A phenylalanine on a helix of the Serratia fonticola HEAT repeat domain-containing protein offered an aromatic face amid a largely charged site. A 76-residue minibinder was modelled against that site.

Target sequence: MKKKQQDMVLSLMRGDITKEEFSDNFDQEKKSLNVYDIILKSANEHDSDSLELSMYIGFSFGFNEREKIINLFNKLLTENWHHQHEDIAKLLQKYKDPSSAAPLYKATGLYFKYLDLDDEYNAFYVKCIWALGDIRNKEAVNYLTILSNSDIGYIKENAKYQLMRIEEERN

Starting binder: DDYELYRKAQWLMRKVYRLMWWREQEREGRGDGDDDDDEDDDEEAEALLEEAESLVSIKKYEQALAVLKKAIKLLR

Predicted starting complex, target first:
């Protein structure tokens, strides 16, 4: 993403321009916004700042190409070059796609140093566990069962809560 | 160093914007609310964000980080 484009996203984020002004001026060719393509380009470049700003475009305009964007988020969830893990986990929780169960589980065992900036460093990991609880397919339930025996207290307690919630809501 | 602290402060400021955005979307999804406490927290977080922007402009990055962490705690 070019510097000028990054500045436009920041202006949108601050409310300095409207969504209409943004979509009219973001691409010099005046194409309709393709949010998936913008996010994919930022991810292929391994550009953490561009990925963050491209995801804000998605929050503002919606995420198109649902199957493709889920596959991309599944891949990004376990990569350490960016800072979007919590937002991605929240989106995957909303989408409830069964393919996300494995990467969500894998992410619960990974360390991302930038999360130390947040006093609530466990928020990402809790979101991963709750996303598994919302997906609640056979694979997610198996992962939650493993996590319910974790030596890490908040992981154990959140996984137990999800298993209980799934049982209560099964009918 | 100062550049790394500047980048961390910028990242936390953007996180405050995203958290406020998510909270606003959830309020609109509910349709109404007597959760005026949420709006008070958002107003306080906006004030902290403005304070952090001022601190960054005078290169007080560690103070800006502390203020931004407080804002994030309010919004979570």

Every structure and every effect on binding here came from computation, not measurement.

That phenylalanine was Phe59, and the binder's first helix laid Trp21 and Trp22 against it. Along the same helix, Arg14, Lys15 and Arg18 paired with the target's acidic Asp49, Glu52, Glu86, Asp87 and Asp118, while Trp11 rested on the target's His83, Tyr114 and Leu117. Each variant was made from the best design up to that point, the current lead, and compared with it.

## Tyrosine at 14

R14Y, in the first helix, was predicted to diminish binding. The binder's Arg14 had lain against the target's Met13 and Glu52 and formed salt bridges with Asp49 and Glu52. With tyrosine, no reliable binding mode emerged, perhaps because a neutral ring could not complement those acids. The starting design stayed in front.

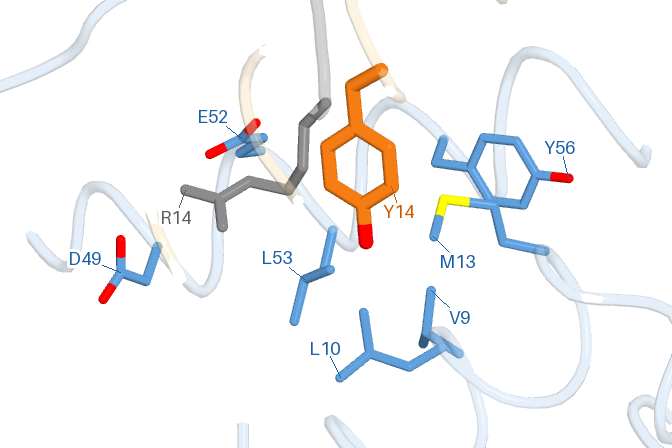
R14Y near the target's Met13, Asp49 and Glu52, with the old side chain gray, the new one orange and target residues blue. Throughout, dashed lines are the polar contacts of just the one model drawn; a bond that most other predictions lack is treated as absent in the text.

## Glutamate at 21

The calculation strongly favored W21E. On the target, tryptophan had rested only on Phe59, whereas glutamate lay against Tyr56, Phe59 and Ser60 and hydrogen-bonded to both hydroxyl-bearing residues. The binder's Arg18 also reached Tyr56, and its Glu26 switched salt-bridge partners from Lys90 to Lys94. Removing the bulky ring may have let the helix settle better. This variant became the current lead.

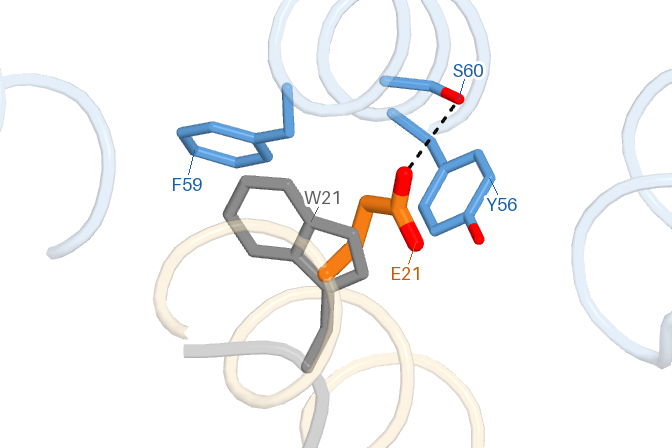
W21E with the target's Tyr56, Phe59 and Ser60.

## Alanine at 18

R18A was expected to reduce affinity sharply. Arginine had stretched across the target's Glu52, Tyr56 and Phe59, forming salt bridges with Glu52 and Asp87. Alanine kept only Tyr56, and the binder shifted, its Trp11 leaving the target's His83 and Tyr114. Arg18 thus seemed to hold the helix in register, and it was retained.

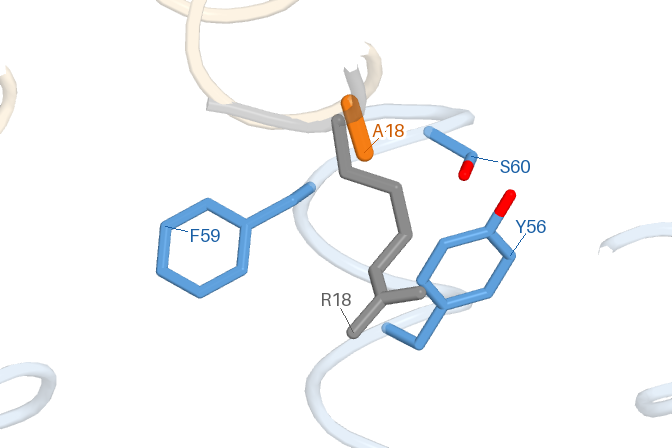
R18A beside the target's Tyr56, Phe59 and Ser60, with the old binder laid onto the new pose.

## Arginine at 69

K69R, in the third helix, left predicted binding essentially unchanged. Lysine had grazed the target's Leu117, and arginine hydrogen-bonded to that residue's backbone. An exposed bond like this may gain little over one to water, and the substitution was not kept.

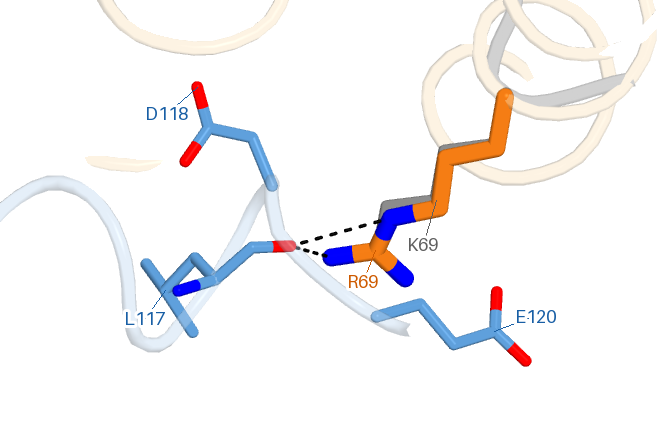
K69R near the target's Leu117, Asp118 and Glu120.

## Lysine at 18

R18K was disfavored by the calculation. Lysine preserved the contacts with the target's Tyr56, Phe59 and Asp87 and added a hydrogen bond to Gln84, but it lost Glu52. The binder's Glu21 also lost its bond to Tyr56. Arginine's broad guanidinium group was probably better at spanning separate acids, so it stayed.

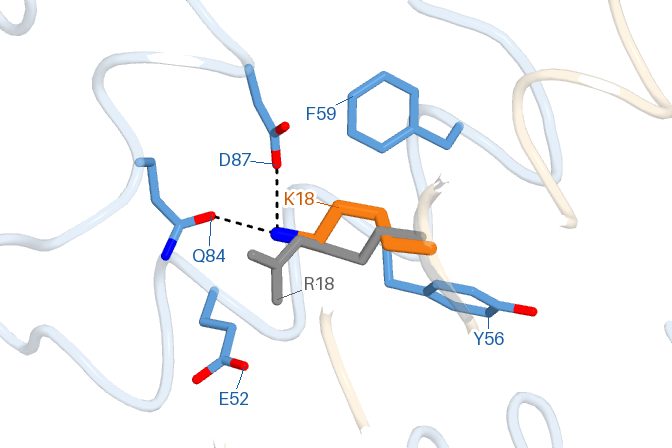
R18K among the target's Glu52, Tyr56, Phe59, Gln84 and Asp87.

## Glutamate at 10

The calculation was indifferent to Q10E. Neither side chain at this first-helix position touched the target consistently. A salt bridge appeared elsewhere, between the binder's Arg76 and the target's Glu120, but the current lead stood.

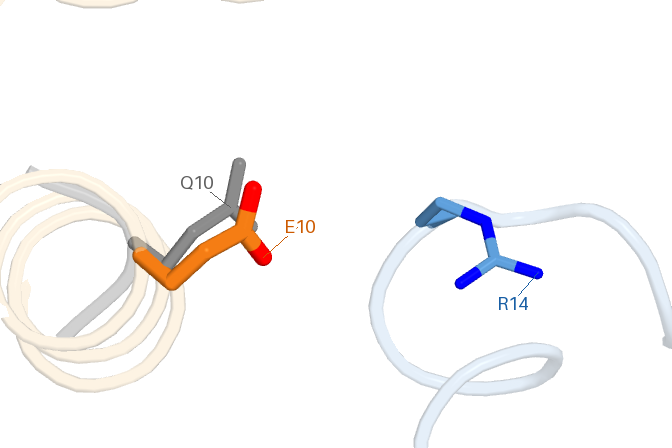
Q10E and the target's own Arg14.

## Isoleucine at 12, methionine at 14

Together, L12I and R14M were predicted to diminish binding greatly, and the complex could no longer be placed with confidence. The binder's Leu12 had only brushed the target's Asp118, while Arg14 had been paired with Glu52. Losing that charge was a plausible cause, though the isoleucine could have contributed. Both were dropped.

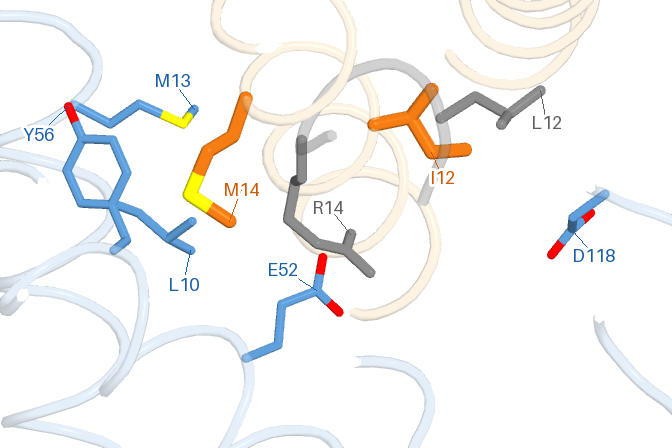
L12I and R14M with the target's Met13, Glu52, Tyr56 and Asp118.

## Glutamate at 18, aspartate at 21

Combining R18E with E21D was heavily disfavored by the calculation, which found no dependable arrangement. One substitution put a negative charge where arginine had bridged the target's Glu52 and Asp87; the other shortened the side chain that had reached Ser60. Repulsion seemed likely, but this variant could not apportion the loss, and it was discarded.

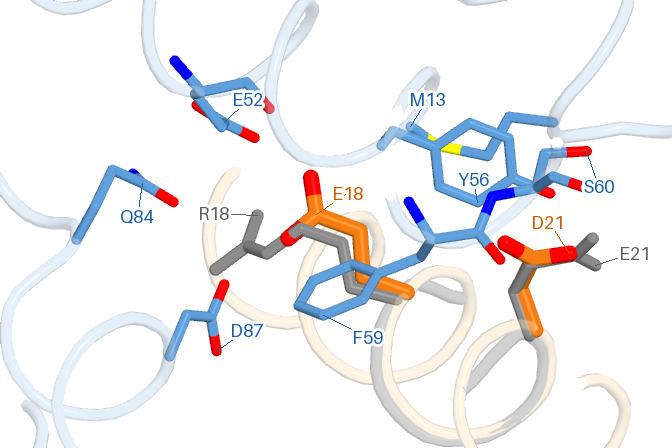
R18E and E21D laid onto the earlier pose, near the target's Glu52, Tyr56, Phe59, Ser60 and Asp87.

## Aspartate at 21

E21D alone was expected to reduce affinity substantially. Aspartate still touched and hydrogen-bonded to the target's Tyr56 but lost Phe59 and Ser60, and the binder's Glu26 parted from Lys94. One methylene shorter, it may have held its charge too near the aromatic patch while offering little nonpolar surface. Glutamate remained.

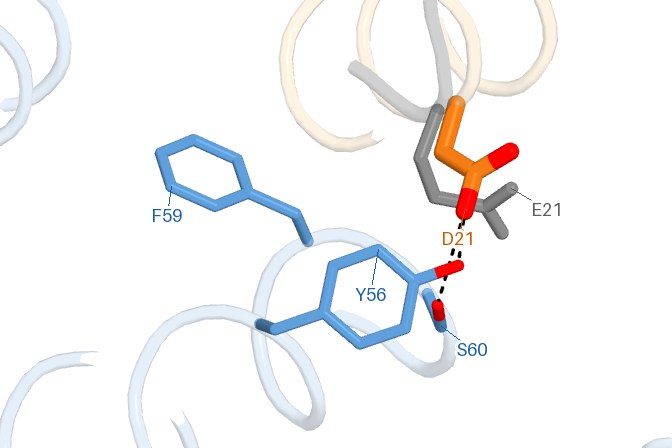
E21D with the target's Tyr56, Phe59 and Ser60.

## Tyrosine at 25

Q25Y, farther along the first helix, was predicted to diminish binding. Glutamine had skimmed the target's Gly58, Phe59, Ser60 and Gly62, and tyrosine merely grazed Phe59 and Lys94. Such faint contacts did not explain the loss, and the current lead was unchanged.

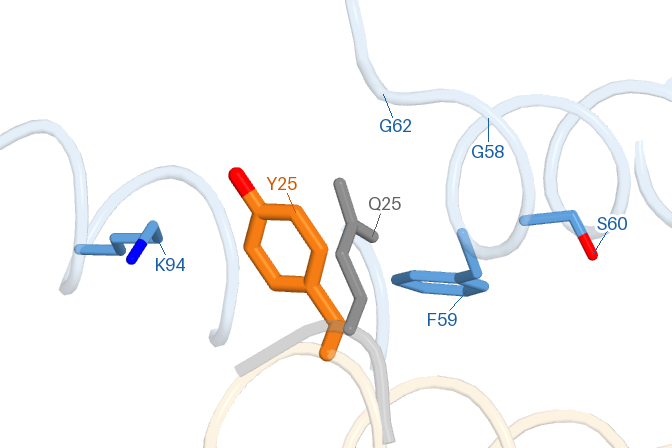
Q25Y near the target's Gly58, Phe59, Ser60, Gly62 and Lys94.

## Glutamate at 14

R14E was strongly disfavored by the calculation, leaving the binder's placement uncertain. Arginine had rested on the target's Met13 and paired with Glu52, so reversing the charge presumably turned attraction into repulsion. The binder kept Arg14.

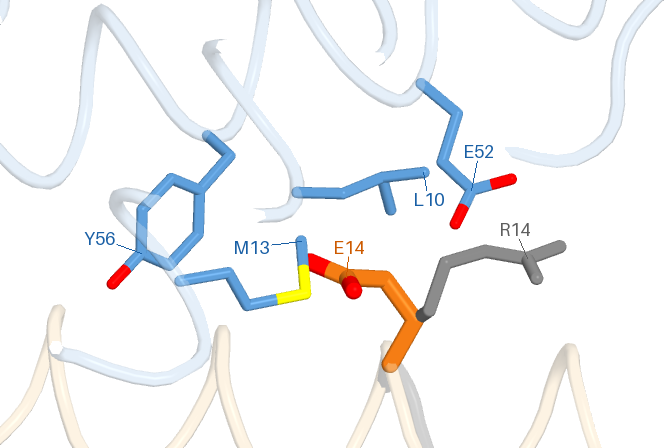
R14E laid onto the earlier pose, beside the target's Leu10, Met13, Glu52 and Tyr56.

## Tyrosine at 11, alanine at 21

The pairing of W11Y and E21A was expected to enhance affinity. Tryptophan had lain on the target's His83, Tyr114 and Asp118; tyrosine instead sat against Glu52 and His83 and hydrogen-bonded to the His83 backbone. Alanine gave up glutamate's hydrogen bonds but still touched the target's Tyr56 and Phe59, suggesting those bonds were dispensable. Neither substitution could take sole credit here, and both entered the current lead.

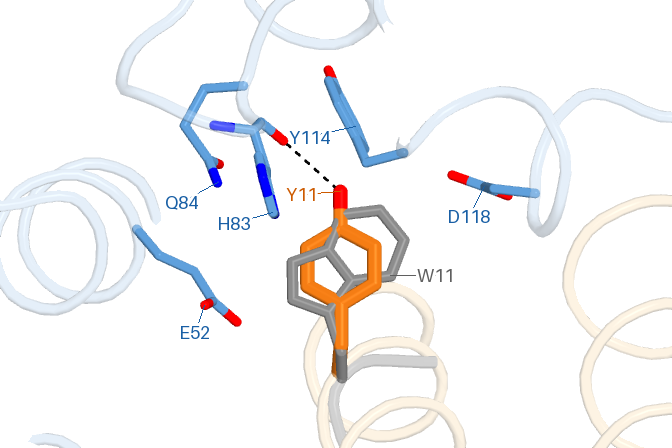
W11Y with the target's Glu52, His83, Tyr114 and Asp118.

## Lysine at 54

S54K had no appreciable effect on expected affinity. This second-helix position made no lasting contact with the target as either residue. The binder's Lys73 lost a hydrogen bond to the target's Tyr121 at no evident cost, and the substitution was set aside.

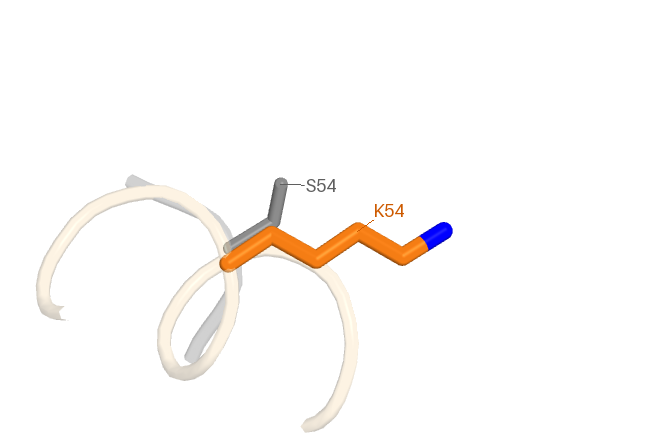
S54K, with no target residue close enough to be drawn.

## Glutamate at 21, alanine at 40

A21E with D40A was neither favored nor disfavored by the calculation. Glutamate regained its hydrogen bonds to the target's Tyr56 and Ser60, while the binder's Lys73 lost touch with Tyr121. Position 40, in the second helix, stayed clear of the target. Unless D40A masked a difference, alanine and glutamate served about equally at 21, which pointed to Tyr11 as the source of the earlier gain. Ala21 and Asp40 were retained.

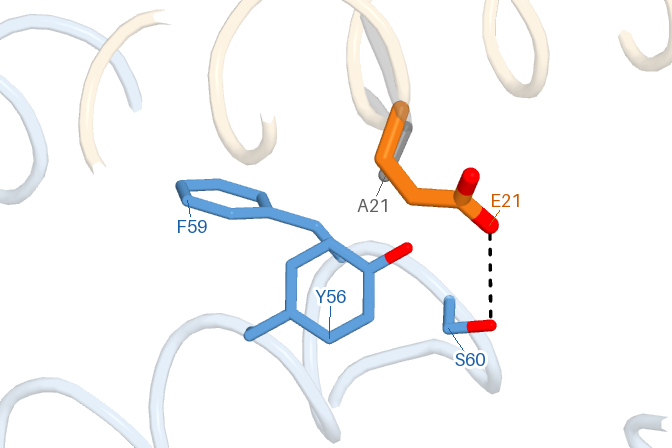
A21E with the target's Tyr56, Phe59 and Ser60.

## Arginine at 8

K8R, early in the first helix, was predicted to boost binding. Lysine had leaned on the target's Leu117, whereas arginine formed a salt bridge with Asp118. The binder's Lys69 also paired with Asp118, and its Arg76 with Asp119. Better charge matching along this acidic stretch apparently outweighed the contacts given up, including that of the binder's Leu12 with Asp118. This variant took over as the current lead.

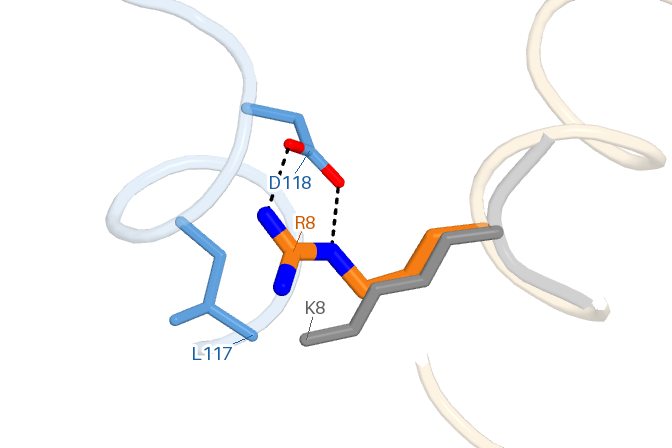
K8R beside the target's Leu117 and Asp118.

## Lysine at 11, glutamate at 14

Y11K together with R14E was expected to reduce affinity. Lysine abandoned tyrosine's hold on the target's His83 and formed salt bridges with Asp49 and Glu52. Glutamate still touched the target's Met13 but sat close to the like-charged Glu52. Lys11 may have partly replaced the missing positive charge, since a pose survived this time, but neither substitution was adopted.

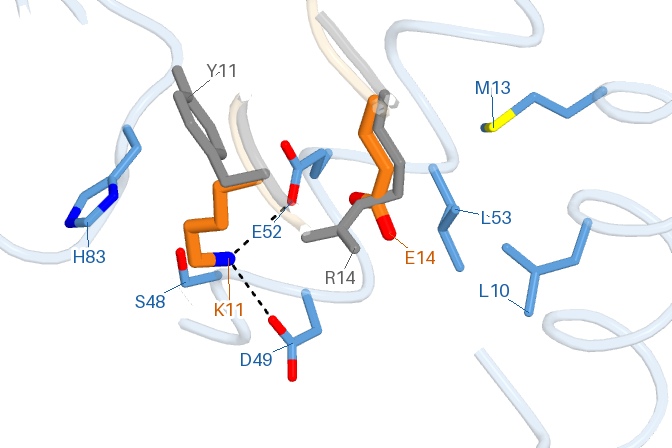
Y11K and R14E near the target's Met13, Asp49, Glu52 and His83.

## Isoleucine at 28

Predicted binding scarcely moved with E28I. Glutamate, late in the first helix, had only brushed the target's Lys19, and isoleucine made no consistent contact. The position seemed peripheral, and the current lead held.

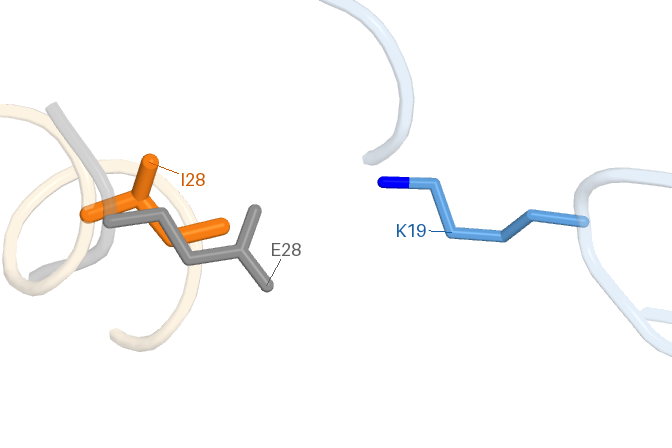
E28I and the target's Lys19.

## Tryptophan at 4

The calculation disfavored E4W. Glutamate, near the start of the first helix, had grazed the target's Leu117, and tryptophan found no stable partner. The binder's Arg8 gained a hydrogen bond to the Leu117 backbone, so the contacts offered no clear reason for the loss. Glu4 stayed.

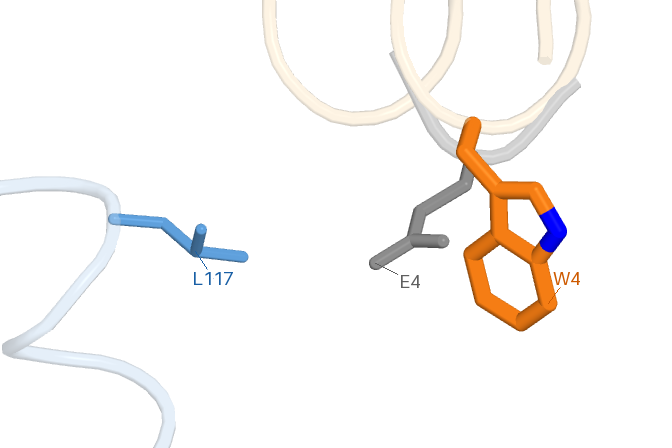
E4W and the target's Leu117.

## The design and its target

The best design was the K8R variant, which differed from the start by K8R, W11Y and W21A. It was strongly favored over the starting binder by the calculation, and its interface was modelled with confidence.

Final binder: DDYELYRRAQYLMRKVYRLMAWREQEREGRGDGDDDDDEDDDEEAEALLEEAESLVSIKKYEQALAVLKKAIKLLR

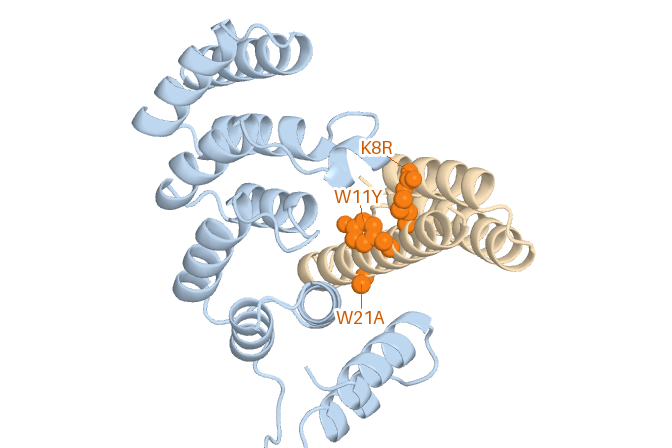
The whole final complex, with the target pale blue, the binder pale orange and side chains that differ from the start as orange spheres.

The predictions favored a helix presenting positive charges to the target's acids: Arg14 to Glu52, Arg18 to Glu52 and Asp87, and Arg8 to Asp118. Lysine did less well at 8 and 18. Position 11 appeared to suit tyrosine, which could both rest on the target's His83 and bond to its backbone. Against the target's Tyr56 and Phe59, position 21 accepted alanine or glutamate.

Other binder contacts persisted without being tested by substitution: Lys15 with the target's Glu86, Tyr17 with Met13, Trp22 with Phe59, and Glu26 with Lys94. Changes at 10, 28, 54 and 69 made little difference.

The predictions argued against tryptophan or aspartate at 21, against the large rings tried at the fringe positions 4 and 25, and above all against removing or reversing the positive charge at 14 or 18.